Researcher: The target is the major subunit of CS1 type fimbriae from Gammaproteobacteria, and the binder is a nanobody.

Target: MPTEAFYVQPIGGDNWISTPQKLAYNPYTKKLDKLSKQMEAKSTIGSITGYLTNPAVMASGSDNIALSVKLGGVALSTTSTEVIKADDAKTGKLLELEVIPADAPVNGYAPGSYQGVVSMIFESEAP

Starting binder: QVQLQESGGGLVQPGGSLRLSCAASGDLSNLYSMGWYRQAPGHQRELVAVKYSGGSTDYTESVKGRFTISRDNARKMVYLQMNSLKPEDTAVYYCNAILEYRGYDVSLRIHYWGQGTQVTVSS

Here is the predicted structure of the unmutated complex.
């Protein structure tokens, strides 16, 4: 019987599917816009740490665009790092997830349809 | 929120069998996969078996032919039948669920883990 709460998830669960998660290209700046969405996070166990299972990228065939991932301003990598301190996690917090594409090389992005997966692990441990 | 609880671990002699169970609770409507990983002392956690929502399975080579993963979607259960157990199968076994939130350009995958169940194969 669970009496504890621990989650990190998109707000509303299903809203991620129904709302476009698209990184728009700006032809004037020649940059891709970042993706910014709200996440909800709570833990009655302790602080929340997070990491990526793999470096985040978008790909079109053999062409890649690296993605930087921040949650609540904290950069995520394949190394575990604290995202929320225990006191804040206990009451719950809304956090901005940012997915930020790398800038294009001098000759621009290679043409193609780019898609990627951001794969994350979150953990919480009693202090 | 998604929670996973393993059961069925224990002590068994070489050549024996165990059946691990994992009960899932919470919202699984975005489930991508459920599976089993294991971790022996001093080693990294490694995949043992996974069952994808589309029905396909995958196994690490050392367990092929001996272990079988199965799911009961109605009861939100995943099982690992382990036959012909060897001492090198000794580890803590973890249930894993991956939820996928699909987007146009970028999809998210979020992993959920159980607390683990000890399997010890003693000669």
């Amino acid at each position: 019987m669970p009496t504890e709460a621990f989650y990190v998830q998109p707000i509303g669960g299903d809203n991620w599917i129904s709302t476009p998660q698209k990184l728009a290209y700006n032809p004037y700046t020649k940059k891709l816009d970042k993706l910014s969405k709200q996440m909800e996070a709570k833990s009655t166990i302790g602080s929340i740490t997070g990491y990526l299972t793999n470096p985040a990228v978008m790909a079109s065939g053999s062409d890649n665009i690296a993605l930087s991932v921040k949650l609540g301003g904290v950069a995520l990598s394949t190394t575990s790092t604290e995202v929320i301190k225990a006191d804040d996690a206990k009451t719950g917090k809304l956090l901005e997830l940012e997915v930020i594409p790398a800038d294009a090389p001098v000759n621009g992005y290679a043409p193609g349809s780019y898609q990627g997966v951001v794969s994350m692990i979150f953990e919480s441990e009693a202090p | 929120q998604v929670q996973l609880q393993e059961s069925g671990g224990g002590l068994v002699q070489p050549g024996g069998s165990l059946r691990l169970s994992c009960a899932a609770s919470g919202d699984l409507s975005n489930l991508y996969s459920m599976g089993w990983y294991r971790q022996a002392p001093g080693h990294q956690r490694e995949l043992v078996a996974v069952k994808y929502s589309g029905g396909s399975t995958d196994y690490t080579e050392s367990v092929k032919g001996r272990f079988t993963i199965s799911r009961d979607n109605a009861r939100k259960m995943v099982y690992l039948q382990m036959n012909s157990l060897k001492p090198e199968d000794t580890a803590v076994y973890y249930c894993n669920a991956i939820l996928e939130y699909r987007g146009y350009d970028v999809s998210l995958r979020i992993h959920y883990w159980g607390q683990g169940t000890q399997v010890t194969v003693s000669s």

Where is the site?

Modeller: Numbering each chain sequentially, the binder's CDR3 loop pairs backbones with the target's G116 to M120 stretch, beside hydrophobic target residues such as W16, M58 and L97. Every structure and outcome here is computed, with no experiment behind it. Each variant is built on and compared with the best design so far, and only improvements carry forward.

Researcher: Is Y104->F, in CDR3, expected to increase affinity?

Modeller: No, a large decrease is expected, with no reliable pose. The tyrosine rests on target P20 and hydrogen-bonds to Q115 through its backbone, so its contacts don't explain why losing the hydroxyl matters.

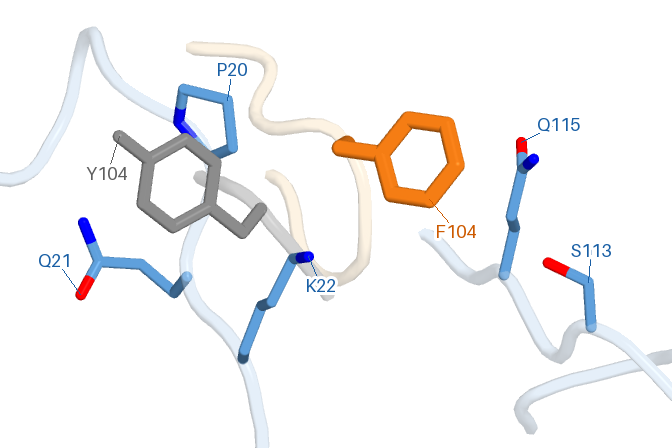
Y104->F near target P20, Q21 and K22, with the old side chain gray, the new one orange and target residues blue. Each close-up shows one of several predicted models, with close polar atoms joined by dashes; some don't hold up in repeat predictions, and the text doesn't count them.

Researcher: Could Y101->S with R109->P cost the binder some grip?

Modeller: Yes, the predicted grip loosens greatly, and no convincing complex forms. Serine gives up a ring lying against target P10 and W16. Proline lacks the amide hydrogen for backbone pairing, which R109 makes with target V118 and M120. Either could be responsible.

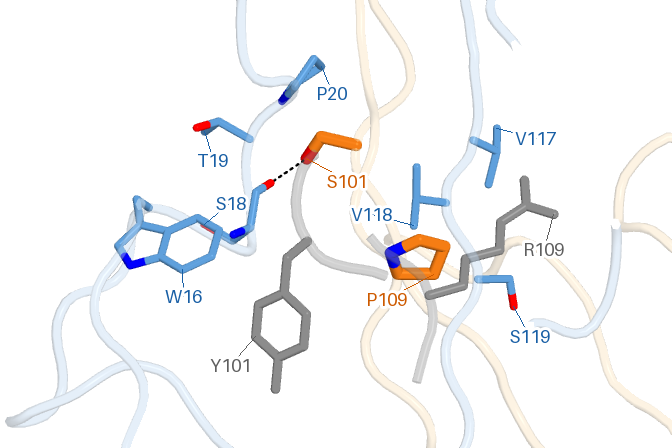
Y101->S and R109->P with target W16, V117, V118 and S119.

Researcher: Tell me whether the G103->S variant gains or loses affinity.

Modeller: It gains predicted affinity and is kept. Glycine only grazes target W16 and Q21, and serine adds just a brush with P20. Nearby, binder D105 trades contacts with target Q21 and K22 for packing on L23. Serine may restrict the loop's flexibility.

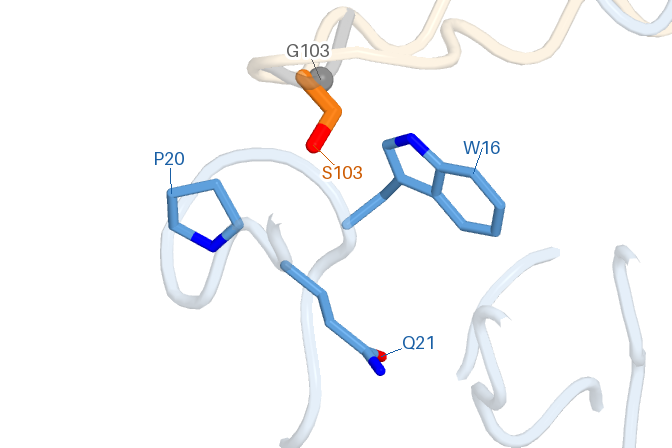
G103->S beside target W16, P20 and Q21.

Researcher: Is complex formation favoured or disfavoured by R109->F?

Modeller: Strongly disfavoured in the prediction, which finds no dependable pose. Arginine lies across target V117 and S119, and a rigid, uncharged ring may suit that surface poorly.

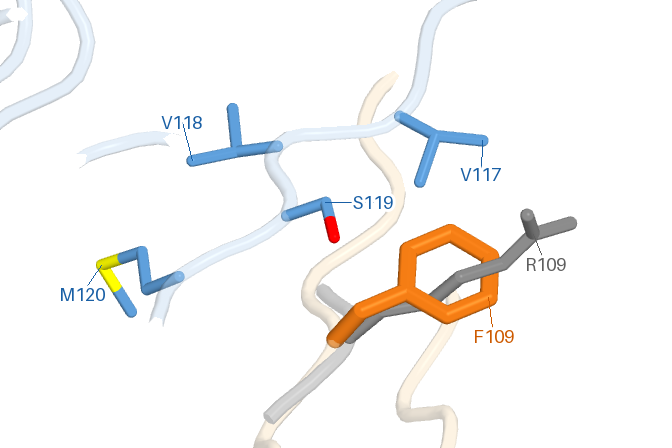
R109->F overlaid on the earlier pose, with target V117 through M120.

Researcher: Should V106->I with L108->I increase affinity?

Modeller: Yes, an increase is expected, and both carry forward. Binder 106 keeps target L23 and M58, leaves V118, and reaches L35, L67 and V99. Binder 108 loses M39 but holds W16, L97, V118 and M120. Fuller hydrophobic packing is a plausible cause, though neither change is tested alone.

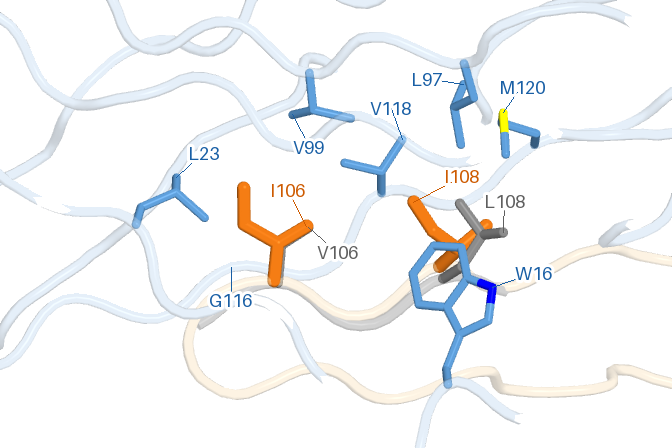
V106->I and L108->I among target W16, L23, L97, V99, V118 and M120.

Researcher: Could I106->F with I108->Y weaken the grip?

Modeller: Yes, the modelled grip loosens, and the pose changes. Binder 106 leaves target L23, M58 and L67 for residues including W16 and I17, while 108 moves toward P10 and F122. The rings may be too bulky for the isoleucines' places.

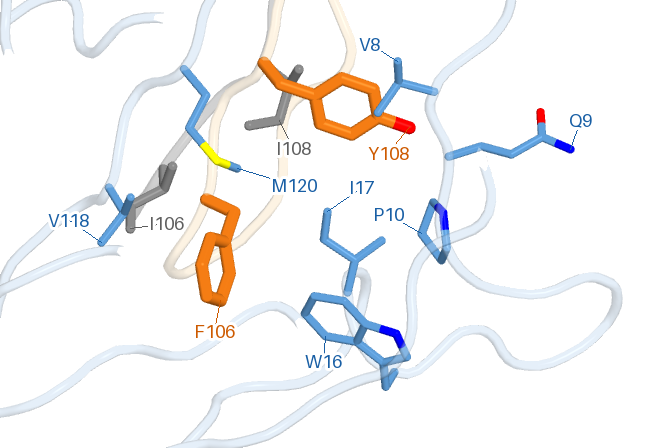
I106->F and I108->Y near target P10, W16, I17 and M120, with the old binder overlaid on the new pose.

Researcher: On the current design, does Y104->F gain or lose affinity?

Modeller: Neither; predicted affinity is about unchanged, so tyrosine stays. Phenylalanine loses target Q21 but retains P20, K22 and the backbone bond to Q115. The hydroxyl looks dispensable here, so this change's effect evidently depends on the surrounding loop.

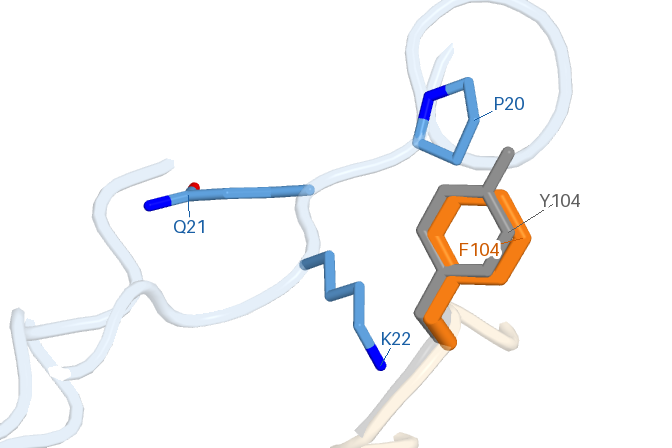
Y104->F against target P20, Q21 and K22.

Researcher: Does R109->K favour or disfavour complex formation?

Modeller: It is predicted to disfavour it. Lysine preserves the positive charge, the packing on target V117 and S119 and the backbone pairing, so the contacts leave the loss unexplained.

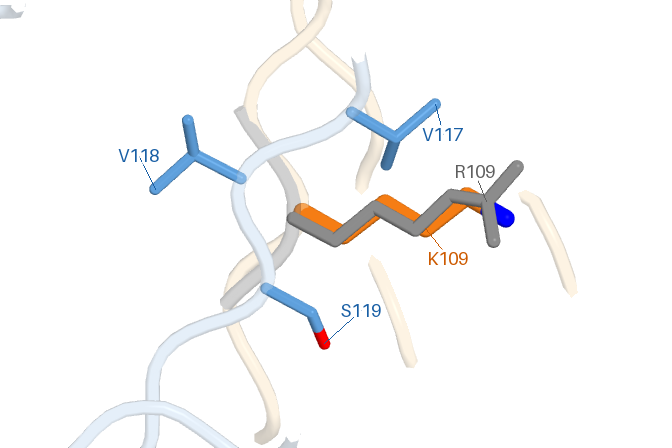
R109->K beside target V117, V118 and S119.

Researcher: Is Y104->L with Y112->M expected to raise affinity?

Modeller: No, a large drop is expected. Leucine keeps the same target contacts as phenylalanine does at 104. Methionine cannot replace binder Y112's hydrogen bond to the target V8 backbone and only skims F6 and Y7. That loss may matter, but the changes aren't separated.

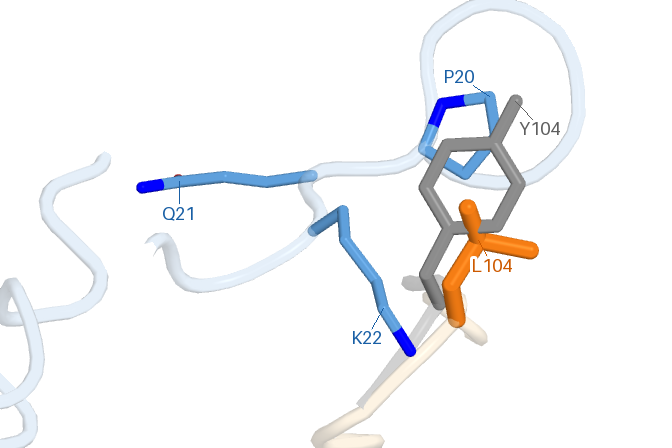
Y104->L beside target P20, Q21 and K22.

Researcher: Could Y101->K cost some grip?

Modeller: Yes, the predicted grip is far looser, with no trustworthy pose. Tyrosine covers target P10 and W16, a nonpolar patch that probably suits a charged side chain badly.

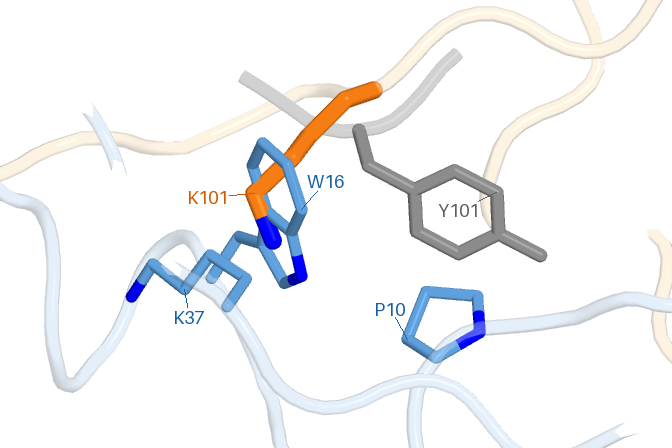
Y101->K overlaid on the earlier pose, with target P10, W16 and K37.

Researcher: Tell me whether S103->T with I110->M gains or loses affinity.

Modeller: It loses predicted affinity. In the best design so far, binder S103 hydrogen-bonds to the target Q21 backbone, and threonine does not. Methionine adds target V8, M39 and M120 to isoleucine's F122 contact, yet binder I106 slips off L67 and V99. Extra packing in one place need not help overall.

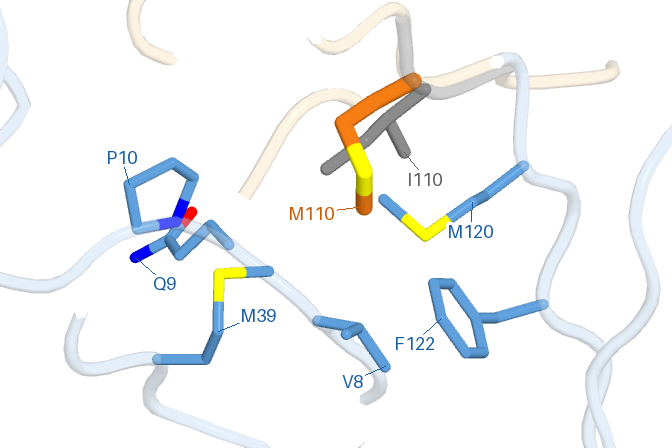
I110->M among target V8, M39, M120 and F122.

Researcher: Is complex formation favoured by Y101->M with S103->L?

Modeller: The computed complex is essentially unaffected, so neither is kept. Methionine holds target W16 and swaps P10 for I17. Leucine gives up the Q21 bond but packs against target W16, P20, L35 and K37, while binder I106 again leaves L67 and V99. Gains and losses may cancel.

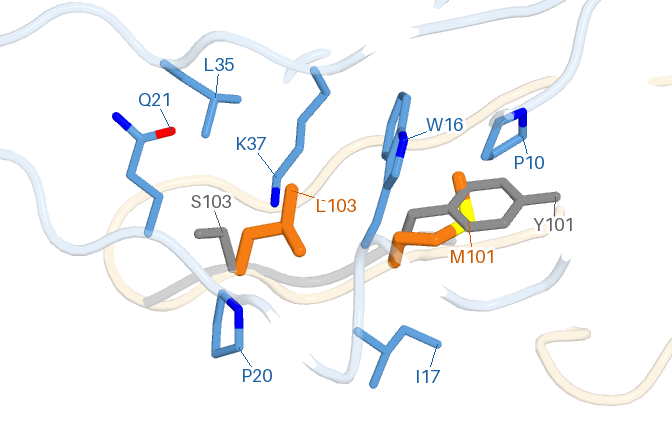
Y101->M and S103->L near target P10, W16, I17, P20 and L35.

Researcher: Is S103->R expected to increase affinity?

Modeller: No, a steep decrease is expected. Arginine loses the bond to target Q21 and makes only glancing contact with Q9, N15 and I17. Binder D105 also loses its bond to target L23, and I106 its contact with L67. A long, charged side chain seems to unsettle the loop.

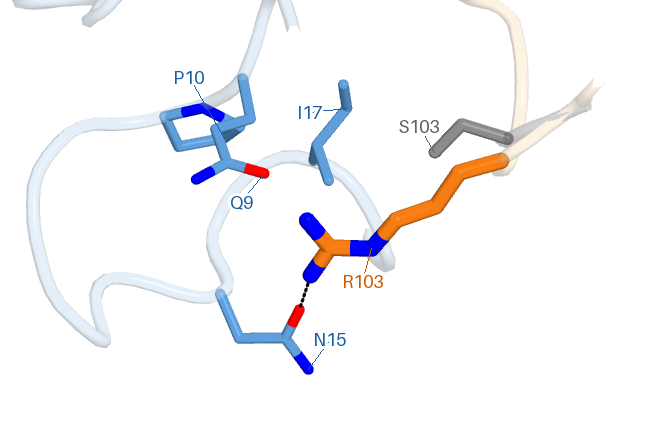
S103->R near target Q9, N15 and I17, with the old binder overlaid on the new pose.

Researcher: Could I106->F alone loosen the grip?

Modeller: Yes, the modelled grip loosens sharply. The ring keeps most of isoleucine's partners but trades target M58 for G116. Binder I108 also loses target L97, and H111 loses T53, suggesting that the bulk displaces the rest of the loop.

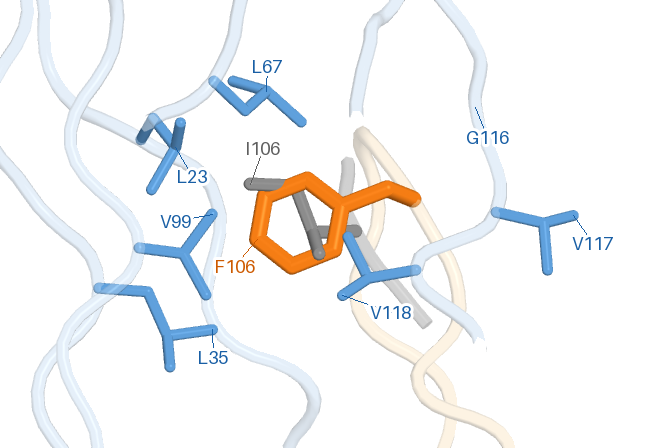
I106->F among target L23, L35, L67, V99 and G116.

Researcher: Does D105->L gain or lose affinity?

Modeller: It gains predicted affinity and is kept. Aspartate hydrogen-bonds to the backbones of target L23 and G116. With leucine the pose shifts: it packs on target L23, M58 and V118 and pairs backbones with Q21 and V118. Binder I106 leaves M58 and L67, Y101 leaves W16, and framework R45 and Y94 reach target P127. Leucine probably suits this hydrophobic patch better than a charge would.

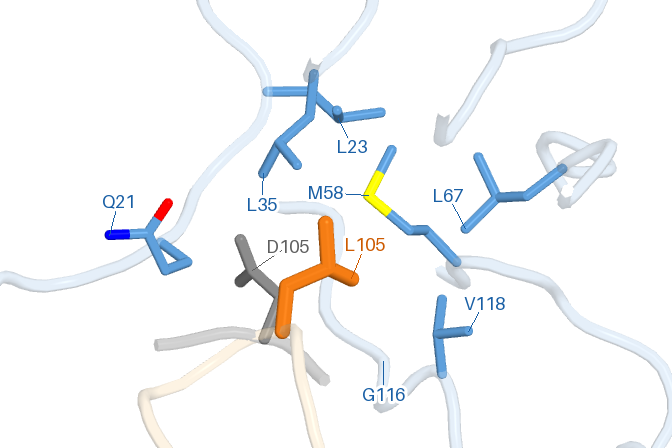
D105->L near target Q21, L23, M58 and V118, with the old binder overlaid on the new pose.

Researcher: Which design is best overall?

Modeller: The one combining G103->S, D105->L, V106->I and L108->I. Its interface is confidently modelled and predicted to be far better than the start's.

Final binder: QVQLQESGGGLVQPGGSLRLSCAASGDLSNLYSMGWYRQAPGHQRELVAVKYSGGSTDYTESVKGRFTISRDNARKMVYLQMNSLKPEDTAVYYCNAILEYRSYLISIRIHYWGQGTQVTVSS

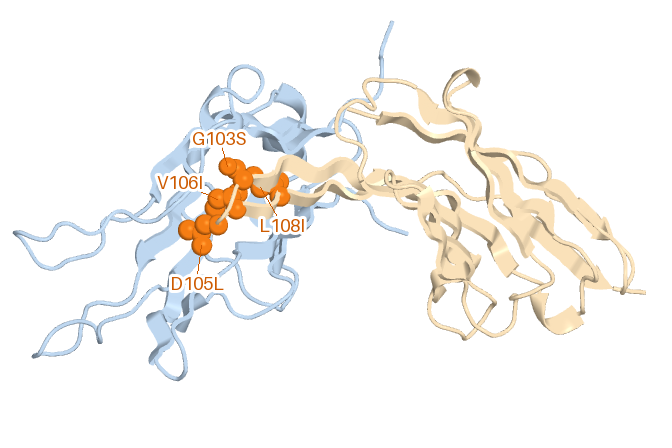
The whole final complex, target pale blue and binder pale orange, with side chains that differ from the start as orange spheres.

Researcher: What does this target want from a binder?

Modeller: The predictions favour a CDR3 that runs along the target's strand, finally pairing binder S107, R109 and H111 with the backbone of target V118, M120 and F122. They favour aliphatic side chains at binder 105, 106 and 108, covering target L23, M58, L35, M39 and M120. Around that core they favour serine at 103 and tyrosine at 112, both bonding to target backbone, an uncharged, bulky residue at 101, and arginine at 109.

They disfavour phenylalanine at 106, positive charge at 101 or 103, and phenylalanine or even lysine at 109, although those results all precede the last shift in pose.